Target, EthD domain-containing protein from Pseudomonadota: MYFIVSYRRAPGMRFDSRYYVEQHIPLVEKTWKPFGLDYIDAFFPSREDSDVIVVAMCRFKDRAALDAALAAEETAIIMADIEKYTDGEPDRHVTEVFQLSR

Starting minibinder: MRVKLNLIIVSEKGFEVADKVFEVFLELAEKEILEVEEIARRIREKLGEGFEVFILYRQEAENKKLLFVLNEEEGILVEVKAEFRPPSEEENQ

Computed backbone of the complex, before any changes:
């Protein structure tokens, strides 16, 4: 089960990518690990002209783990940290996945 | 050089690009190309218009690459995990 958070560029929007990957992502990982978070990774566009700033992918054990993390009191710590790196709004999205190995 | 490729496909349409991604990584292994920016460029060229490739902020090891392929218009989302294994008889310089 993936929980996916992305930020799109907007005129005048502040986004501190260094803080995001060095401070916010580790905070999310630490805070949600007890709720069944497997890992969180931040991905940046390979093209300079992308409309997307960053995509973060959170892998949870299952939907119940994700729901518990989102409902946890500790999640307020994560939400309060957002203003330290951005004044923008993320897109959030939950999806099932299919795996293919070769 | 050998490569082990694990694709995490987020939508059914993502299966349509799996063979193309595999072909790119076979060529990368043959040419011993490990630079993540070049890997991303080759994937974009292979898949064509509408596809974007995202690169993991931190690469944990030189031989392991994590990328993310997206086409929002077609609803395609694929996470690519690749592990390259250099020939065992080669030594670092």
């Amino acid at each position: 089960m993936y929980f996916i958070v992305s930020y799109r560029r907007a005129p005048g929007m502040r986004f501190d990518s260094r803080y995001y990957v060095e401070q916010h992502i580790p905070l999310v990982e630490k805070t949600w690990k007890p709720f069944g978070l497997d890992y969180i990774d931040a991905f940046f566009p390979s093209r300079e002209d992308s409309d997307v700033i960053v995509v973060a992918m959170c892998r949870f054990k299952d939907r119940a783990a994700l729901d518990a993390a989102l409902a946890a009191e500790e999640t307020a710590i994560i939400m309060a940290d957002i203003e330290k790196y951005t004044d923008g709004e993320p897109d959030r999205h939950v999806t099932e996945v299919f795996q293919l190995s070769r | 050089m050998r490569v082990k490729l694990n694709l995490i496909i987020v939508s059914e349409k993502g299966f349509e690009v799996a063979d193309k991604v595999f072909e790119v990584f076979l060529e990368l292994a043959e040419k011993e190309i490990l630079e993540v920016e070049e890997i991303a460029r080759r994937i974009r060229e292979k898949l064509g218009e509408g596809f974007e490739v995202f690169i993991l902020y931190r690469q944990e090891a030189e031989n392991k690459k994590l990328l993310f392929v997206l086409n929002e218009e077609e609803g395609i989302l694929v996470e690519v995990k690749a592990e390259f294994r250099p020939p065992s008889e080669e030594e670092n310089q």

All structures and binding outcomes here were computed, not measured.

## Variant 1: Leu7Phe

The binder bearing Leu7Phe was predicted to bind better than the starting design. Position 7, in the binder's first strand, kept its backbone hydrogen bond and packing with target Leu100. The larger ring also reached target Arg102, which probably accounted for the gain. Phe7 was carried forward.

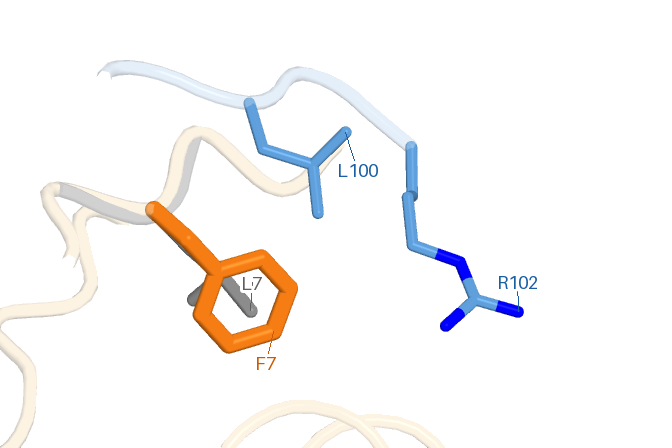
Leu7Phe beside target Leu100 and Arg102, with the old side chain gray, the new one orange and target residues blue. The close-ups each come from a single predicted structure, whose polar contacts are dashed; only those that persist from model to model count as bonds in the text.

## Variant 2: Ile9Trp and Arg44Gln

Together, Ile9Trp and Arg44Gln reduced predicted binding relative to the best design so far. In the first strand, Trp9 added packing against target Phe98, Gln99 and Leu100, but binder Phe7 and Phe15 lost packing there, suggesting crowding. In the second helix, Gln44 lost arginine's hydrogen bond to target Ser46 and only grazed Arg47. Neither substitution was kept.

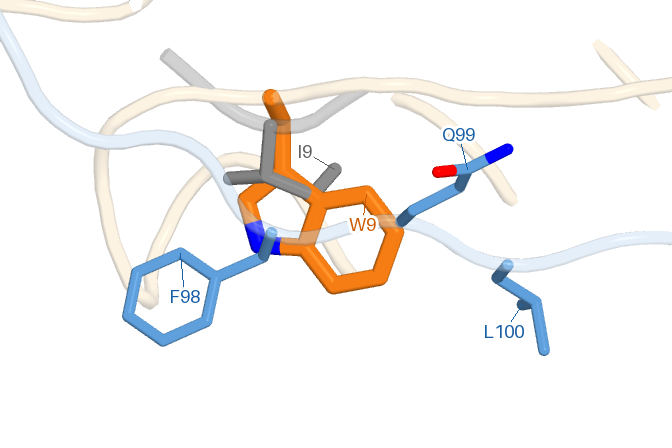
Ile9Trp beside target Phe98, Gln99 and Leu100.

## Variant 3: Arg44Glu and Leu56Asn

With Arg44Glu and Leu56Asn, computed affinity climbed. Glu44 replaced a like-charge pairing with target Arg47 by a salt bridge. In the second strand, Asn56 kept leucine's contacts with target Asp41 and Phe43 and added a hydrogen bond to the Ala42 backbone. Either change could have helped, and both were kept.

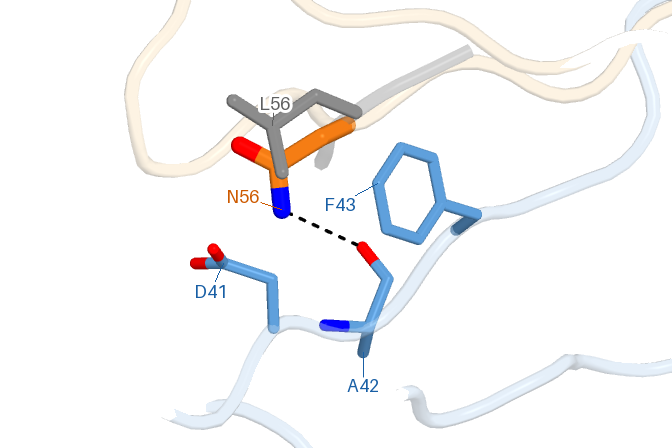
Leu56Asn beside target Asp41, Ala42 and Phe43.

## Variant 4: Asn6Arg

The Asn6Arg binder was predicted to hold the target less well than the best design so far, and was dropped. This first-strand position traded a hydrogen bond to target Ser101 for packing against Gln99. Arginine's length or charge may have suited the site poorly.

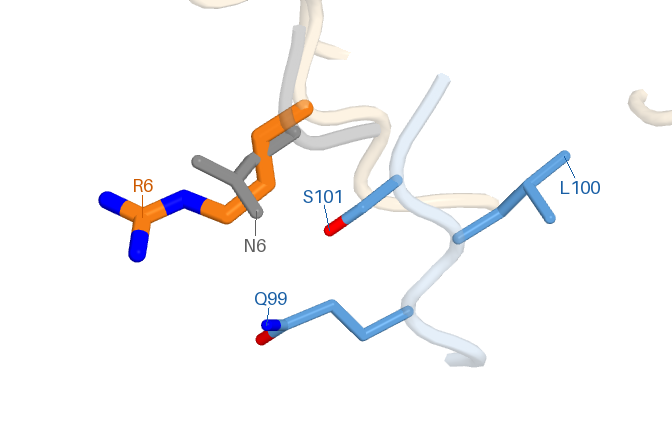
Asn6Arg beside target Gln99, Leu100 and Ser101.

## Variant 5: Asn6Thr

The modelled effect of Asn6Thr on binding was about neutral. Threonine also exchanged target Ser101 for Gln99, so losing that hydrogen bond was unlikely to explain arginine's result by itself. The binder retained Asn6.

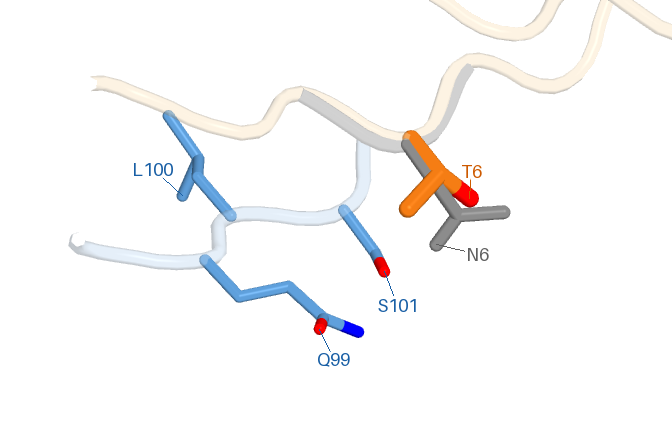
Asn6Thr beside target Gln99, Leu100 and Ser101.

## Variant 6: Ile55His and Gln59Asp

With Ile55His and Gln59Asp, predicted affinity fell sharply. Second-strand His55 gained a hydrogen bond to target Ser46 while binder Glu44 lost its own. In the following loop, Asp59 gave up glutamine's hydrogen bond to target Asp41, possibly through charge repulsion. The two effects could not be separated, and the pair was dropped.

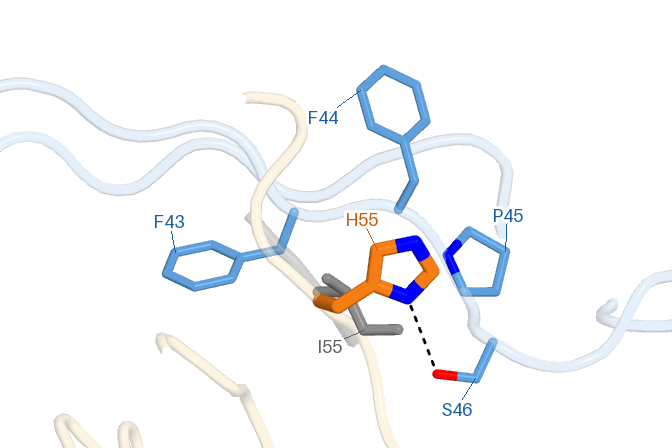
Ile55His beside target Phe44 and Ser46.

## Variant 7: Ile55Met

The Ile55Met binder was expected to bind worse than the best design so far. Methionine kept the backbone hydrogen bond to target Phe44 and the packing against Ser46, so the contacts did not explain the loss. Isoleucine, whose branched side chain may better support a strand, stayed.

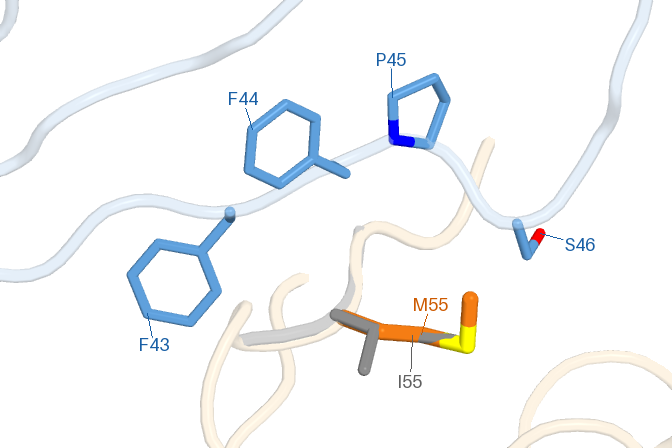
Ile55Met beside target Phe44 and Ser46.

## Variant 8: Leu5Phe and Phe68Pro

The computed effect of Leu5Phe with Phe68Pro was a large reduction in binding, and the binder could not be placed reliably. First-strand Leu5 had shared a backbone hydrogen bond with target Arg102, while third-strand Phe68 had covered target Phe43, Val55 and Met57. Proline lacks a backbone amide hydrogen and may have disrupted the sheet, though it was not tested alone. Both were discarded.

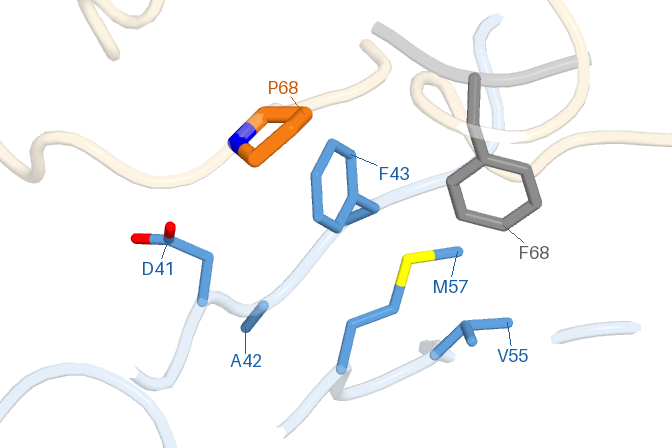
Phe68Pro, overlaid on the earlier design's pose, beside target Phe43, Val55 and Met57.

## Variant 9: Lys4Arg and Val53Glu

With Lys4Arg and Val53Glu, modelled affinity dropped steeply. First-strand Lys4 had only brushed target Arg102, whereas Arg4 lay against target Gln99. Second-strand Glu53 kept the backbone bonds to target Ser46. The binder shifted, and its Leu5 and Phe7 lost their backbone bonds to target Arg102 and Leu100, a plausible cause of the decline. Neither substitution was kept.

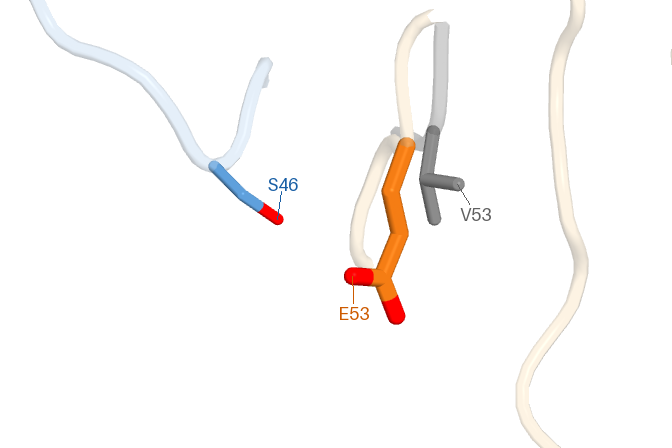
Val53Glu beside target Ser46.

## Variant 10: Phe54His

The Phe54His binder was predicted to bind far worse than the best design so far. Second-strand Phe54 had nestled among target Phe43, Phe44, Pro45, Val52 and Val55. Histidine no longer reached Val55, and its smaller, polar ring probably matched this hydrophobic patch poorly. Phe54 stayed.

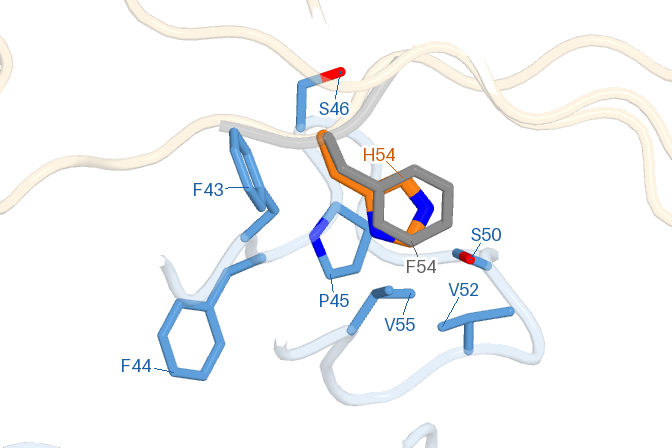
Phe54His among target Phe43, Phe44, Pro45, Val52 and Val55.

## Variant 11: Phe7Trp and Leu66Ile

Phe7Trp with Leu66Ile reduced computed binding, and the pair was set aside. Trp7 still touched target Leu100 and Arg102, and third-strand Ile66 still touched target Phe43. Binder Asn56 moved its hydrogen bond from target Ala42 to Asp41, but the contacts offered no clear explanation.

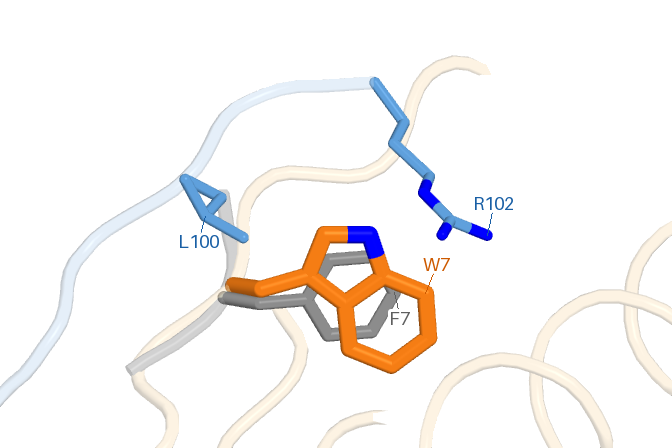
Phe7Trp beside target Leu100 and Arg102.

## Variant 12: Leu66Asn

With Leu66Asn, predicted affinity rose greatly, and the substitution was carried forward. Asparagine lay against target Phe43 as leucine had. Binder Asn56 switched its hydrogen bond from target Ala42 to Asp41, binder Lys81 gained one to target Tyr39, and binder Glu44 lost its salt bridge. A polar residue may have suited this neighborhood, but these mixed changes did not explain the size of the gain.

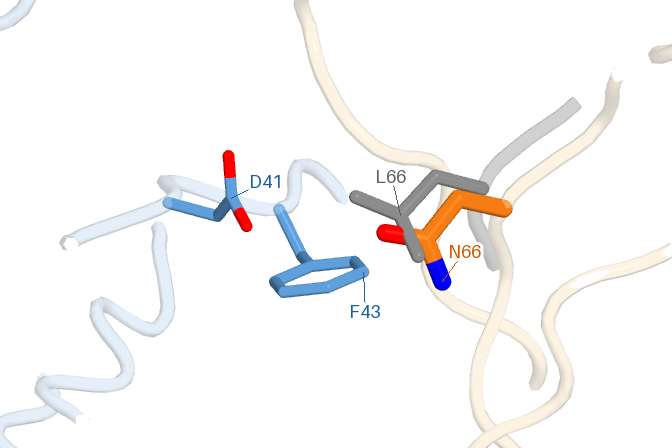
Leu66Asn beside target Asp41 and Phe43.

## Variant 13: Phe22Glu and Phe68Leu

The binder bearing Phe22Glu and Phe68Leu was predicted to bind better than the best design so far. In the first helix, Glu22 kept the packing against target Arg102 and added a salt bridge to it. Leu68 still covered target Phe43, Val55 and Met57. Salt bridges also formed from binder Arg58 and Lys81 to target Glu29 and Asp41, respectively. Charge pairing may have helped, though neither substitution was isolated. Both were kept.

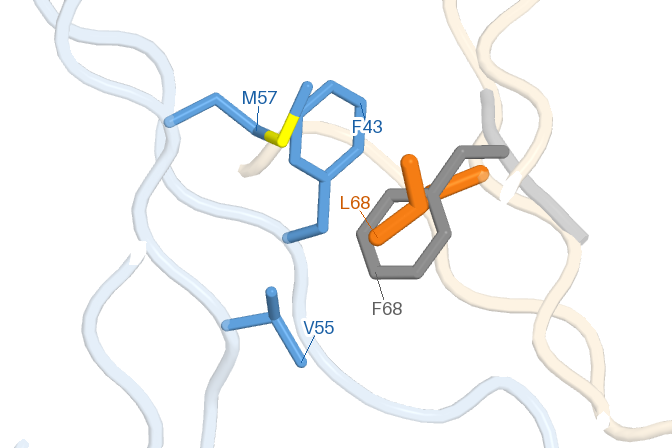
Phe68Leu beside target Phe43, Val55 and Met57.

## Variant 14: Tyr57Gln and Leu67Val

The modelled effect of Tyr57Gln with Leu67Val was roughly neutral. Loop residue Tyr57 had touched target Val21, Ala42 and Phe44, with a backbone bond to Ala42, while glutamine merely skimmed Ala42. Third-strand position 67 scarcely met target Phe43 in either form. Why the lost contacts cost so little was unclear, and the pair was not adopted.

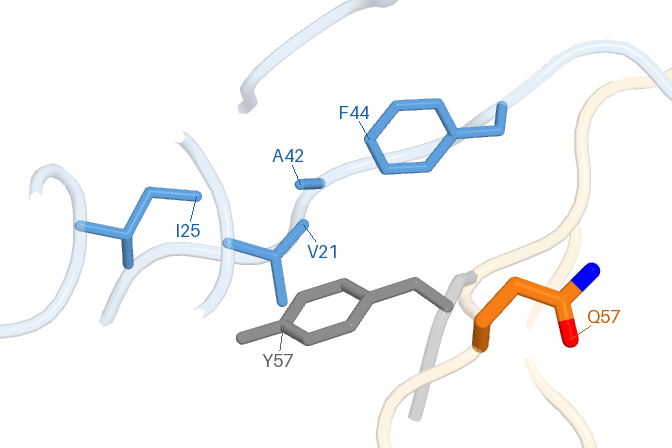
Tyr57Gln beside target Val21, Ala42 and Phe44.

## Variant 15: Glu44Leu and Glu72Ile

With Glu44Leu and Glu72Ile, expected affinity fell a long way. Leu44 still rested against target Arg47, but loop residue Ile72 lost glutamate's salt bridge to target Arg8. The bridge from binder Lys81 to target Asp41 also disappeared. Removing two acids that faced arginines probably spoiled the charge match, and both glutamates stayed.

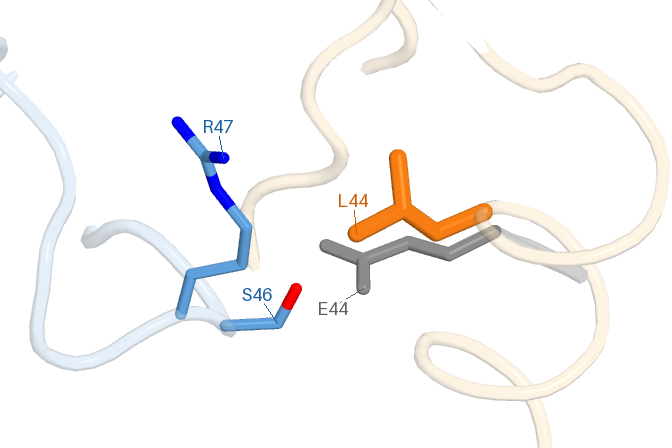
Glu44Leu beside target Ser46 and Arg47.

## Variant 16: Phe7His

The Phe7His binder was predicted to bind far more weakly than the best design so far, and was rejected. Histidine kept its contacts with target Leu100 but lost Arg102, while binder Ile9 and Glu12 lost packing against target Phe98. A smaller, polar ring seemed unable to replace phenylalanine.

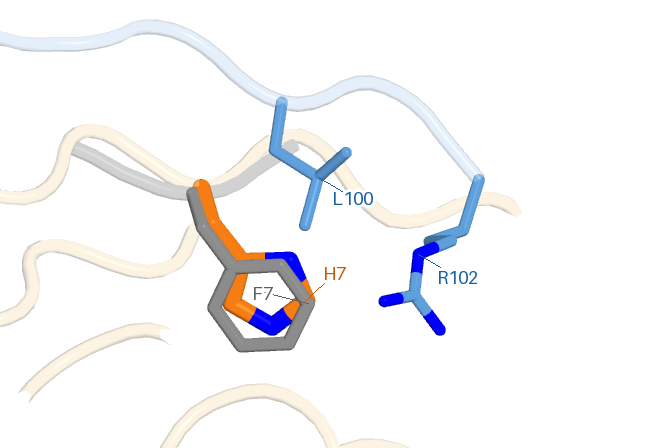
Phe7His beside target Leu100 and Arg102.

## Variant 17: Phe7Val

The computed effect of Phe7Val was a large reduction in binding. Valine kept the backbone bond to target Leu100 but packed against neither Leu100 nor Arg102, probably because it was too short. Phe7 stayed.

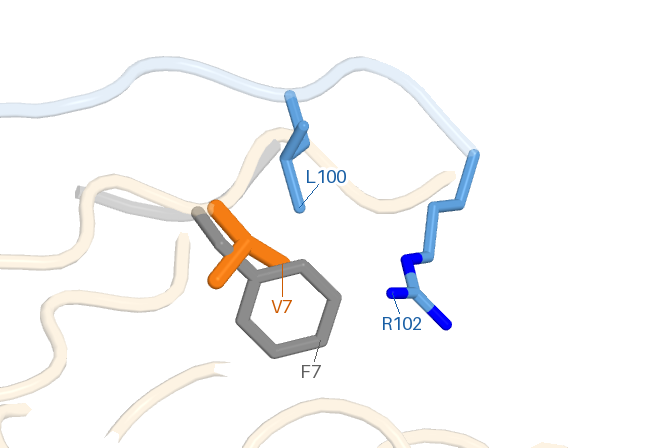
Phe7Val beside target Leu100 and Arg102.

## Final design

Variant 13 was the best overall and was predicted to bind far better than the start, with a confidently modelled interface. It carried Leu7Phe, Phe22Glu, Arg44Glu, Leu56Asn, Leu66Asn and Phe68Leu.

Final sequence: MRVKLNFIIVSEKGFEVADKVEEVFLELAEKEILEVEEIARRIEEKLGEGFEVFINYRQEAENKKNLLVLNEEEGILVEVKAEFRPPSEEENQ

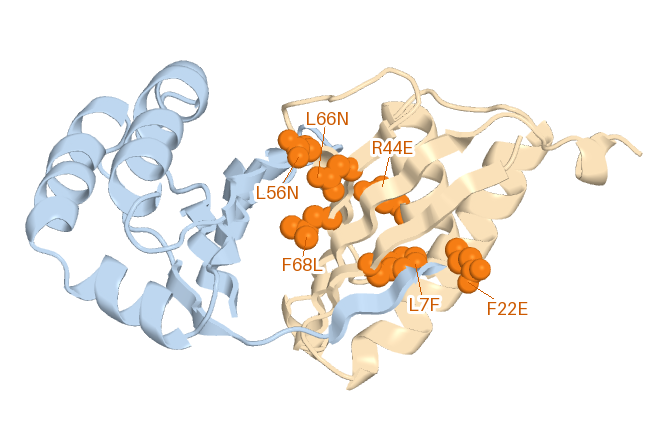
The final complex, with the target pale blue, the binder pale orange and side chains that differ from the start as orange spheres.

## What the target wants

The predictions favored two stretches of backbone pairing: binder positions 5, 7 and 9 with target Arg102, Leu100 and Phe98, and binder positions 53, 55 and 57 with target Ser46, Phe44 and Ala42. Along them, the preferred binder side chains were phenylalanine at 7 to span target Leu100 and Arg102, phenylalanine at 54 for the hydrophobic patch, and isoleucine at 55. Against target Phe43, they favored asparagine at binder position 66 and, within paired substitutions, asparagine at 56 and leucine at 68.

The favored design also matched charges. Binder acids faced target Arg102 (from positions 19 and 22), Arg47 (from 44) and Arg8 (from 72), while binder Arg58 and Lys81 met target Glu29 and Asp41.

The predictions argued against small or polar residues at binder position 7, histidine at 54, methionine at 55 and arginine at 6. Less certainly, because each came with a second substitution, they disfavored tryptophan at 7 or 9, proline at 68, loss of the acids at 44 and 72, and changes that loosened the first strand's pairing.